# Mutations of an antibody Fv against a ubiquitin-like domain-containing protein

Target, a ubiquitin-like domain-containing protein from Rhizophagus irregularis: MYLISVPNLPPVFSVHIEASSLYFLYKANVTVDTTIELLLKCFQAHVKDVFDYKFNCAGQDLQSTDTLKNLGLKEGDYIQAVRIPFKLYVKM

Starting Fv (heavy chain H: and light chain L:, each numbered sequentially): VH: QVQLVQSGAEVKKPGSSVKVSCKAFGGSSTLIIVSWVRQAPGQGLEWMGRILPDDGTTNYAQKFQGRVTLIADKSTNTAYMELSSLRSEDTAVYYCAGVFQLSDDDPELIWGQGTMVTVSS VL: DIQMTQSPSSLSASVGDRVTITCRASQGIYTELAWYQQKPEKAPKSLIYAADILESGVPSRFSGSGSGTDFTLTISSLQPEDFATYYCQQALNLPYTFGGGTKVEIK

This is the structural model for those sequences.
């Protein structure tokens, strides 16, 4: 399990970030005001590969402006980190 | 080199419980996720639930909610699945499948050999 | 729950044949899909994860493709040891459901 560094002020709680199809499990300490944008940036900075990711929870894509409060995420909850499929840049 | 070894076959009566163990052997690997999957005779694979050994977080398929309990013992590198209120339709091979952290952050999924549980009068 | 539909449920093939097995998810799962091989009275063996990444030690004749709802496992030239049942599994949303399986038999 990898710990992702997220800049926050206390109080914090932990959520899991799971890339289950890649067999990775991460933990991040967050607050209710942490945005998905910030969390994703911290996740991407930690993951040393060339793929882009998005976050999904319970089958729903999370929006960059969502907060953990707005999503109702609590201690021990998980977020799916899904690899965005490669798309060739289309020069059209 | 990592291996998951499950406890032996069991014959149980309806209404009883069974507890299947799944022990990891080989090197200094770390169990990250342990999933439990069953297969009734002649049937496909059915996902039952999983546990995160680090903090004991569990998730169960709704079908088994209330009857299945997953446990992980980090000190012995062993996971357990307990299924209660057994019925004849619970007759199946029960598999554990573990995700391990191996050298250089290359996690791997390993399956146990399976445990036959027969529920009959 | 996300349902996974495999087709065909069985097929007969000869050594050297190209074999294609399909898996369809009831809703989009991106590339959160795994493939497994199971021989009679044996535990499943992991073949492919993330839709198209081969597990270590899996022969290159196996390949996976697809994203969204439609996925394919291909065996480019079937070998005697490839006669088995193959399962897909989605890994996007709990419970992580399996497809019904595809049995590949000798013709």

All structures were modelled, and each mutation's effect on binding was computed rather than measured.

Mutant 1 carried H:D54M + H:L109W. In CDR-H2, H:D54 had touched target M1 and formed a salt bridge with K27, while H:L109 in CDR-H3 lay against target Y23. The mutant was a far poorer predicted binder and was discarded. It could not be placed reliably on the target. Either the lost charge or the bulky tryptophan may have been responsible.

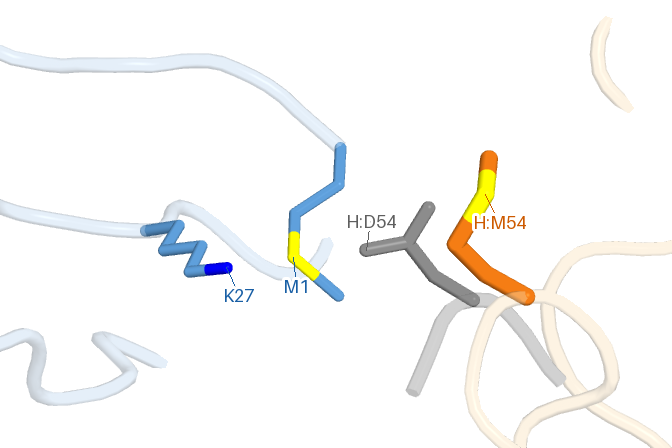
H:D54M beside target M1 and K27, with the old side chain gray, the new one orange and target residues blue. Each close-up shows one of several predicted models, with close polar atoms joined by dashes; the discussion ignores those that don't recur across predictions.

Mutant 2 combined L:Y30F + L:L92I. The CDR-L1 tyrosine had contacted target K54 and V82 and hydrogen-bonded to D61; the CDR-L3 leucine touched target N56. The pair was computed to be strongly unfavorable and was dropped. No dependable binding mode emerged. Phenylalanine lacks the hydroxyl for the D61 bond, but isoleucine's branching close to the backbone could also have interfered.

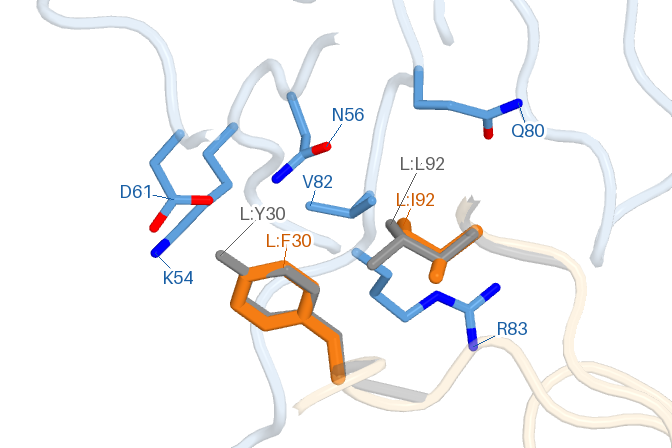
L:Y30F + L:L92I overlaid on the parent pose, with target K54, N56, D61 and V82.

Mutant 3, H:P107E + L:L92Y, replaced a CDR-H3 proline resting on target Y23 and F24 and the leucine beside target N56. Predicted binding fell sharply, and the parent sequence stood. The mutant's position was uncertain. A charge against aromatic rings or crowding by the tyrosine could have been the cause.

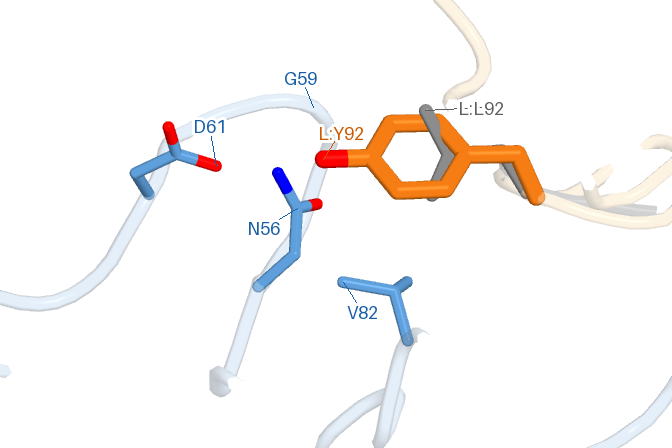
L:L92Y overlaid on the parent pose, near target N56, G59, D61 and V82.

Mutant 4, H:T57A, shortened a CDR-H2 residue that lay against target H16. It was computed to be about neutral and was not adopted. Alanine only grazed H16 and Y78, while H:R50, H:L52 and H:N59 gained contact with target Y78, the last through a hydrogen bond. Losing the H:D54 salt bridge and the contacts of L:L92 and L:L94 may have offset these gains.

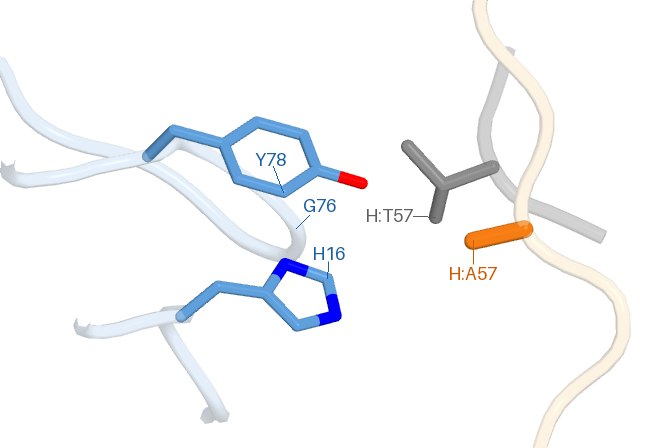
H:T57A with target H16, G76 and Y78.

Mutant 5 carried L:Y49L + L:A91Y. The framework tyrosine had covered target L22 and Y23, and the CDR-L3 alanine touched S21, all in a target helix. This was a much poorer predicted binder and was set aside. No reliable complex was obtained. Tyrosine may not have fitted in alanine's space, although the two mutations were not separated.

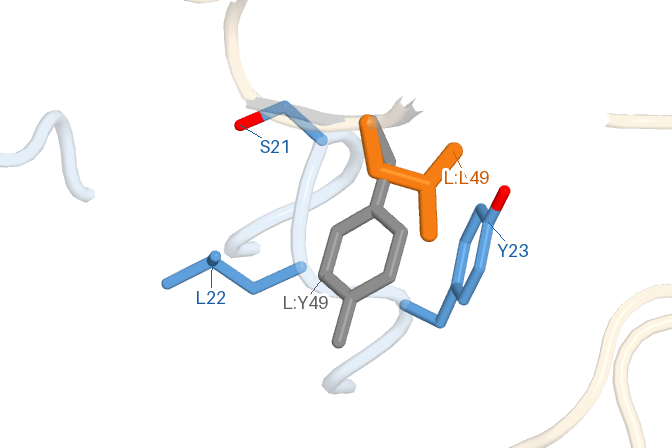
L:Y49L overlaid on the parent pose, with target S21, L22 and Y23.

Mutant 6 paired H:P107N + L:N93I. The proline had rested on target Y23 and F24, and the CDR-L3 asparagine on target A58. The combination was computed to be favorable and became the parent sequence. H:N107 kept both aromatic contacts and added a hydrogen bond to the Y23 backbone, which proline cannot donate. L:I93 reached target G59 as well as A58, plausibly suiting this small nonpolar patch. Either mutation, or both, could have supplied the gain.

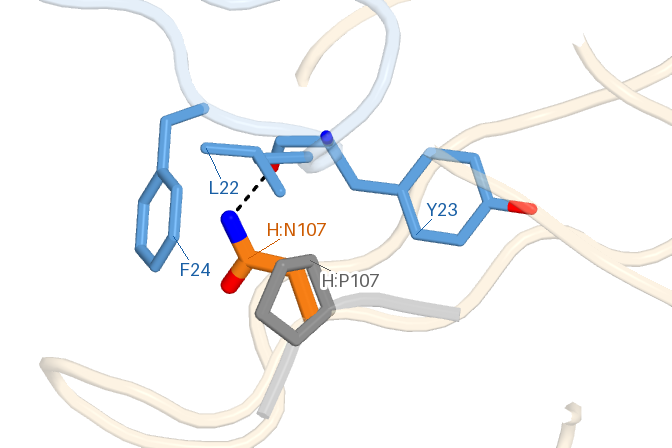
H:P107N with target L22, Y23 and F24.

Mutant 7, L:L94Y, altered a CDR-L3 leucine in contact with target Y78. Predicted binding was essentially unchanged, so leucine stayed. Tyrosine kept that contact and hydrogen-bonded to target E18. The bond to target S20 passed from the L:A91 backbone to L:Y96, suggesting a rearrangement with little net benefit.

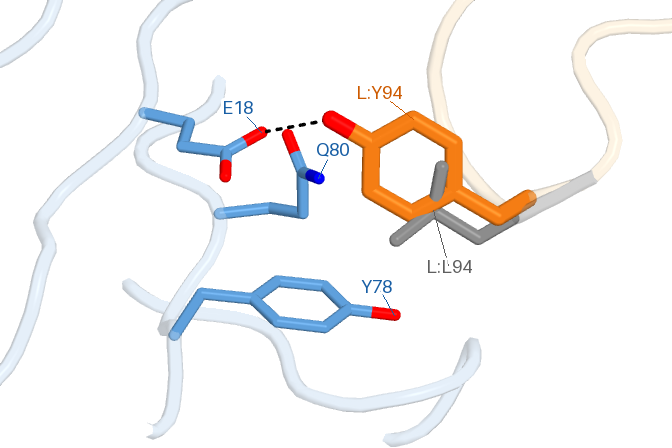
L:L94Y with target E18, Y78 and Q80.

Mutant 8, H:L109Y, changed the CDR-H3 leucine lying against target Y23. It was a comparable predicted binder and was not kept. Tyrosine made the same contact, so either side chain apparently offered enough nonpolar surface.

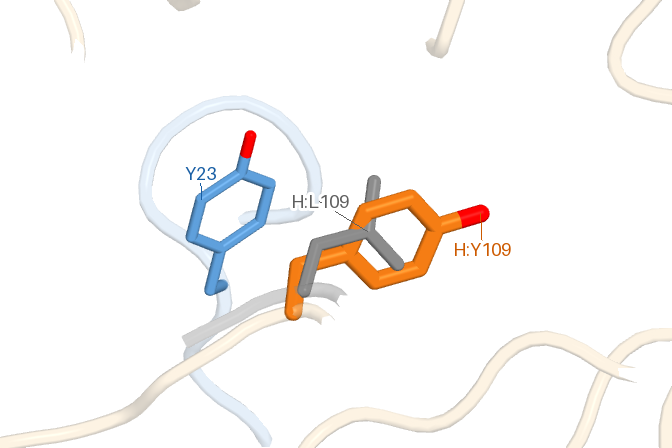
H:L109Y beside target Y23.

Mutant 9, H:N107R, replaced the asparagine that touched target Y23 and F24 and bonded to the Y23 backbone. The mutation was computed to be unfavorable, and asparagine was retained. Arginine preserved these interactions, so local contacts did not explain the decline. Elsewhere, H:R50 reached target Y78, and a backbone hydrogen bond between L:A50 and target S21 disappeared.

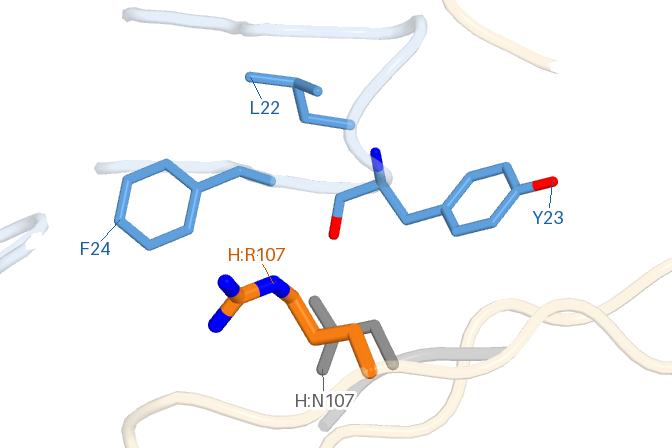
H:N107R with target L22, Y23 and F24.

Mutant 10, L:E32F, changed a CDR-L1 glutamate that hydrogen-bonded to both the side chain and backbone of target S21. The result was a far poorer predicted binder, which was discarded. The model found no convincing placement. A bulky ring unable to accept these bonds was probably ill-suited to this polar spot.

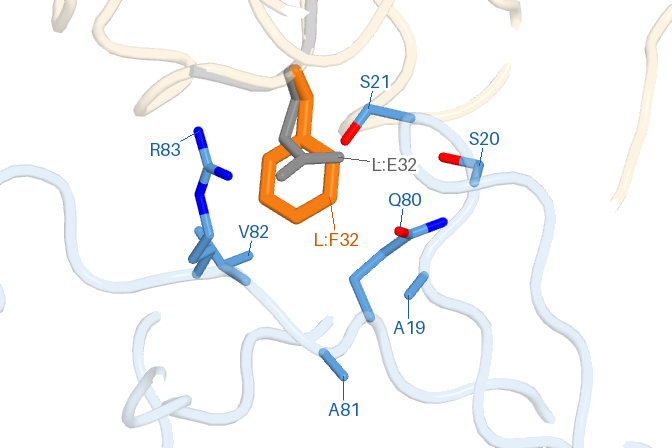
L:E32F overlaid on the parent pose, with target S20, S21, V82 and R83.

Mutant 11 introduced H:T57A into the current parent sequence, where threonine still touched target H16. It was a better predicted binder and was carried forward. Alanine again made only marginal contact, while H:R50 and H:L52 met target Y78 and H:N59 hydrogen-bonded to it. The L:A50 backbone bond to target S21 and the L:L94 contact with Y78 were lost. The smaller residue may have let CDR-H2 settle against Y78, with a net benefit that, given mutant 4, seemed to depend on the surrounding sequence.

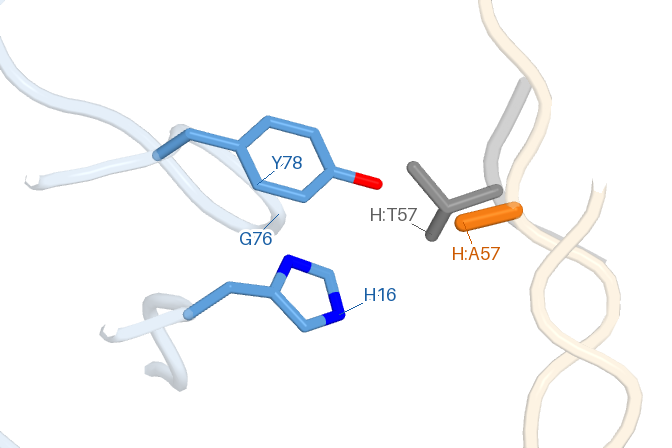
H:T57A with target H16, G76 and Y78.

Mutant 12, H:N107K, again replaced the asparagine at target Y23 and F24. It was a poorer predicted binder and was dropped. Lysine touched both rings but lost the backbone bond, and L:Y96 lost its bond to target Q80. Because arginine had kept the backbone bond and also fared worse, length or positive charge was the likelier shared problem.

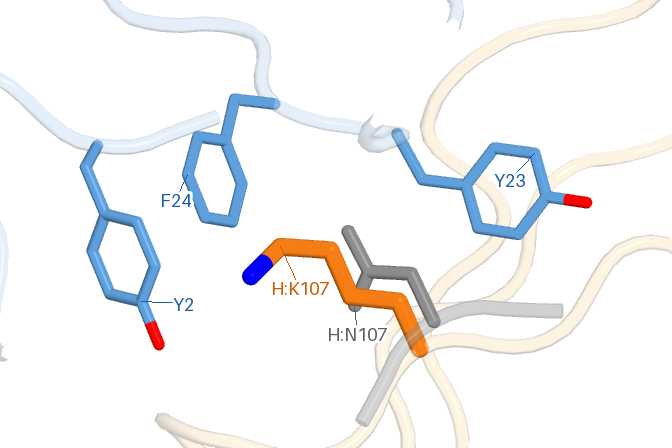
H:N107K with target Y2, Y23 and F24.

Mutant 13, L:Y49R, altered the framework tyrosine covering target L22 and Y23. Computed to be favorable, it became the parent sequence. Arginine contacted only Y23, but L:E32 gained target V82 and L:A50 gained S21, while H:R50 left Y78 and L:Y96 stopped packing on S20. The flexible side chain may have let the light chain seat better on the helix; a cation–π interaction with Y23 was also possible.

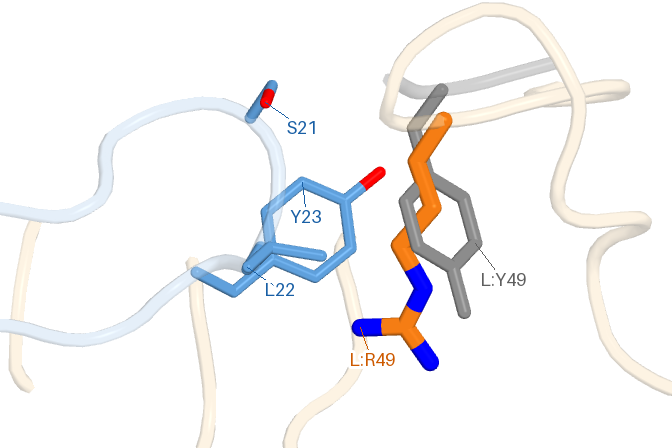
L:Y49R with target S21, L22 and Y23.

Mutant 14, H:V99A, trimmed a CDR-H3 valine touching target Y23. Predicted binding stayed level, and valine was retained. Alanine still reached Y23, suggesting that the extra methyl groups mattered little. A new salt bridge between H:D104 and target K48 brought no evident net gain.

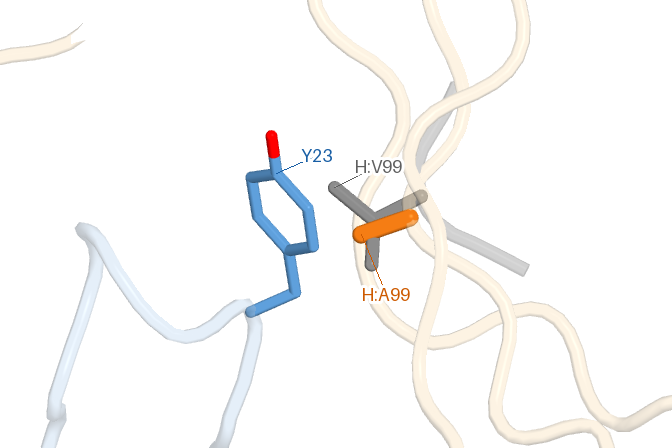
H:V99A beside target Y23.

Mutant 15, H:D105H, changed a CDR-H3 aspartate with no consistent target contact. The mutation was computed to be roughly neutral and was not adopted. Histidine only brushed target H46 and V47, probably too lightly to matter.

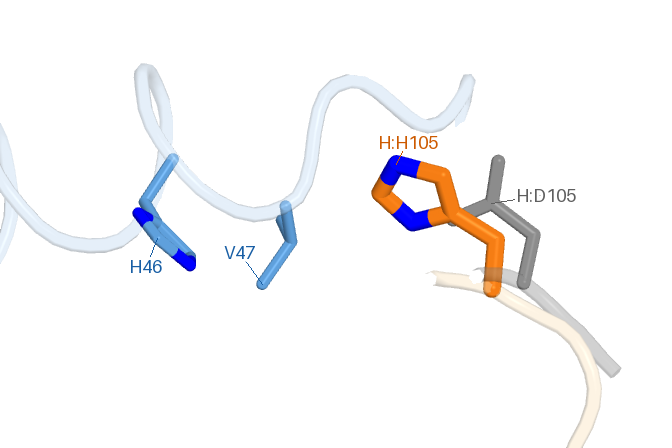
H:D105H with target H46 and V47.

Mutant 16, H:I32L, exchanged a CDR-H1 isoleucine that by then only skimmed target Y23 and L25. It was a similar predicted binder, leaving the parent sequence in place. Leucine made equally faint contact, as might be expected of an isomer at the interface edge.

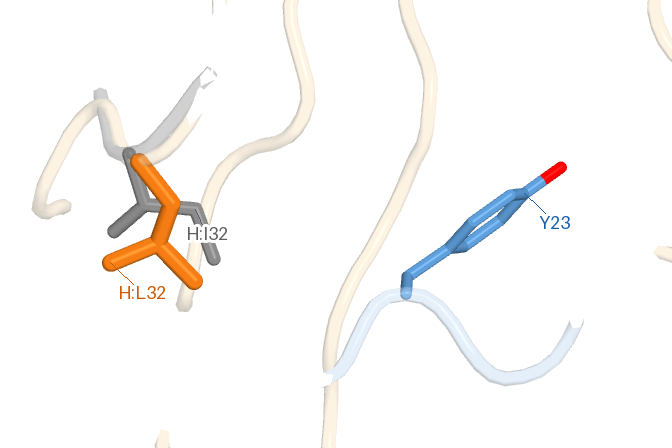
H:I32L near target Y23.

Mutant 17, H:L52F, enlarged a CDR-H2 leucine that contacted target H16, L25 and Y78. It was computed to be unfavorable and was not kept. Phenylalanine retained H16 and L25 but lost Y78, as did H:N59, although L:L94 regained it. The L:A91 backbone bond to target S20 also disappeared. The ring probably pushed CDR-H2 away from Y78.

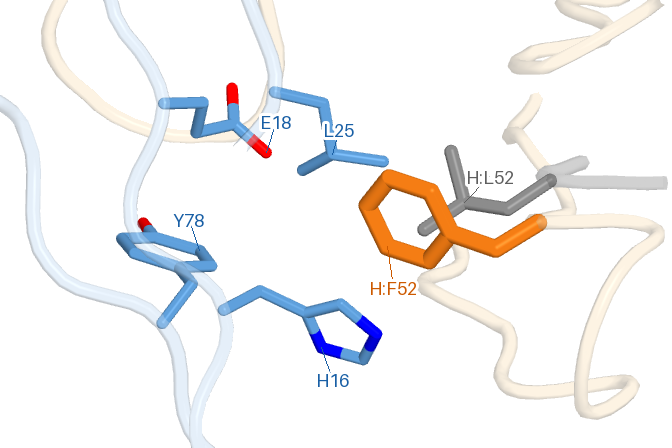
H:L52F with target H16, E18, L25 and Y78.

Mutant 18, L:R49W, replaced the arginine lying against target Y23. This was a much poorer predicted binder and was rejected. Tryptophan touched target S20, Y23 and F24, and L:A91 and L:Y96 met L22. However, L:E32 lost target V82, L:A50 lost S21, and L:A91 lost its bond to S20. The large ring appeared to shift the light chain along the helix, at a cost its added contacts did not repay.

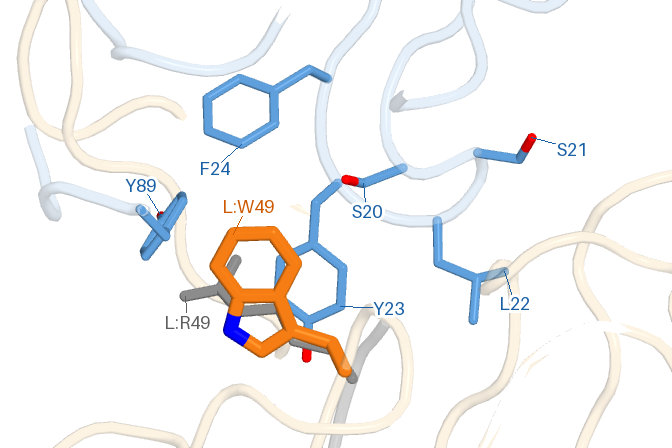
L:R49W with target S20, S21, L22, Y23 and F24.

The best design was mutant 13, carrying H:T57A + H:P107N + L:Y49R + L:N93I. It was a far better predicted binder than the starting Fv, although its interface was modelled with only moderate confidence.

Final sequence: VH: QVQLVQSGAEVKKPGSSVKVSCKAFGGSSTLIIVSWVRQAPGQGLEWMGRILPDDGATNYAQKFQGRVTLIADKSTNTAYMELSSLRSEDTAVYYCAGVFQLSDDDNELIWGQGTMVTVSS VL: DIQMTQSPSSLSASVGDRVTITCRASQGIYTELAWYQQKPEKAPKSLIRAADILESGVPSRFSGSGSGTDFTLTISSLQPEDFATYYCQQALILPYTFGGGTKVEIK

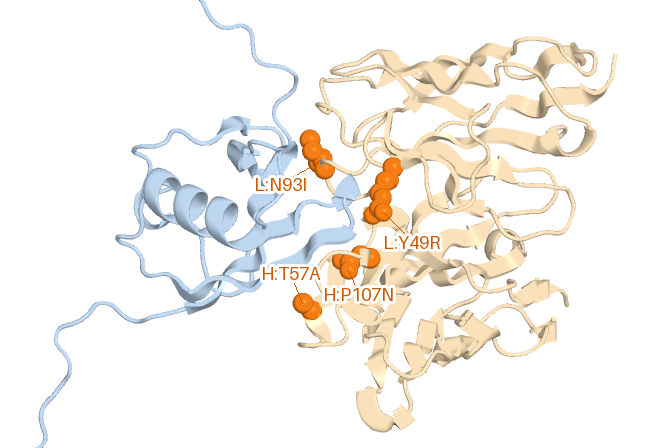
The final complex, with the target pale blue, the Fv pale orange and side chains that differ from the start as orange spheres.

Overall, the predictions favored a close fit around target S20 to Y23. Y23 was surrounded by H:V99, H:N107, H:L109, L:R49 and L:E55. Asparagine, a compact hydrogen-bond donor, was preferred to arginine or lysine at H:107, and arginine to tyrosine or tryptophan at L:49. Target S21 was better served by the hydrogen-bonding L:E32 than by phenylalanine.

On the target's strands, the predictions favored leucine at H:52 and a small residue at H:57, with H:N59 bonded to Y78. The final model also paired H:R50 with target E18, H:D55 with K27, L:D52 with R83, L:Y30 with D61 and L:Y96 with Q80, although none of these was mutated alone. Nonpolar L:I93 suited target A58 and G59, but its benefit was not separated from that of H:N107. The single mutations at H:32, H:99, H:105, H:109 and L:94 made little difference. The substitutions to avoid, according to the predictions, were long cationic residues at H:107 and bulky rings at H:52, L:32 and L:49.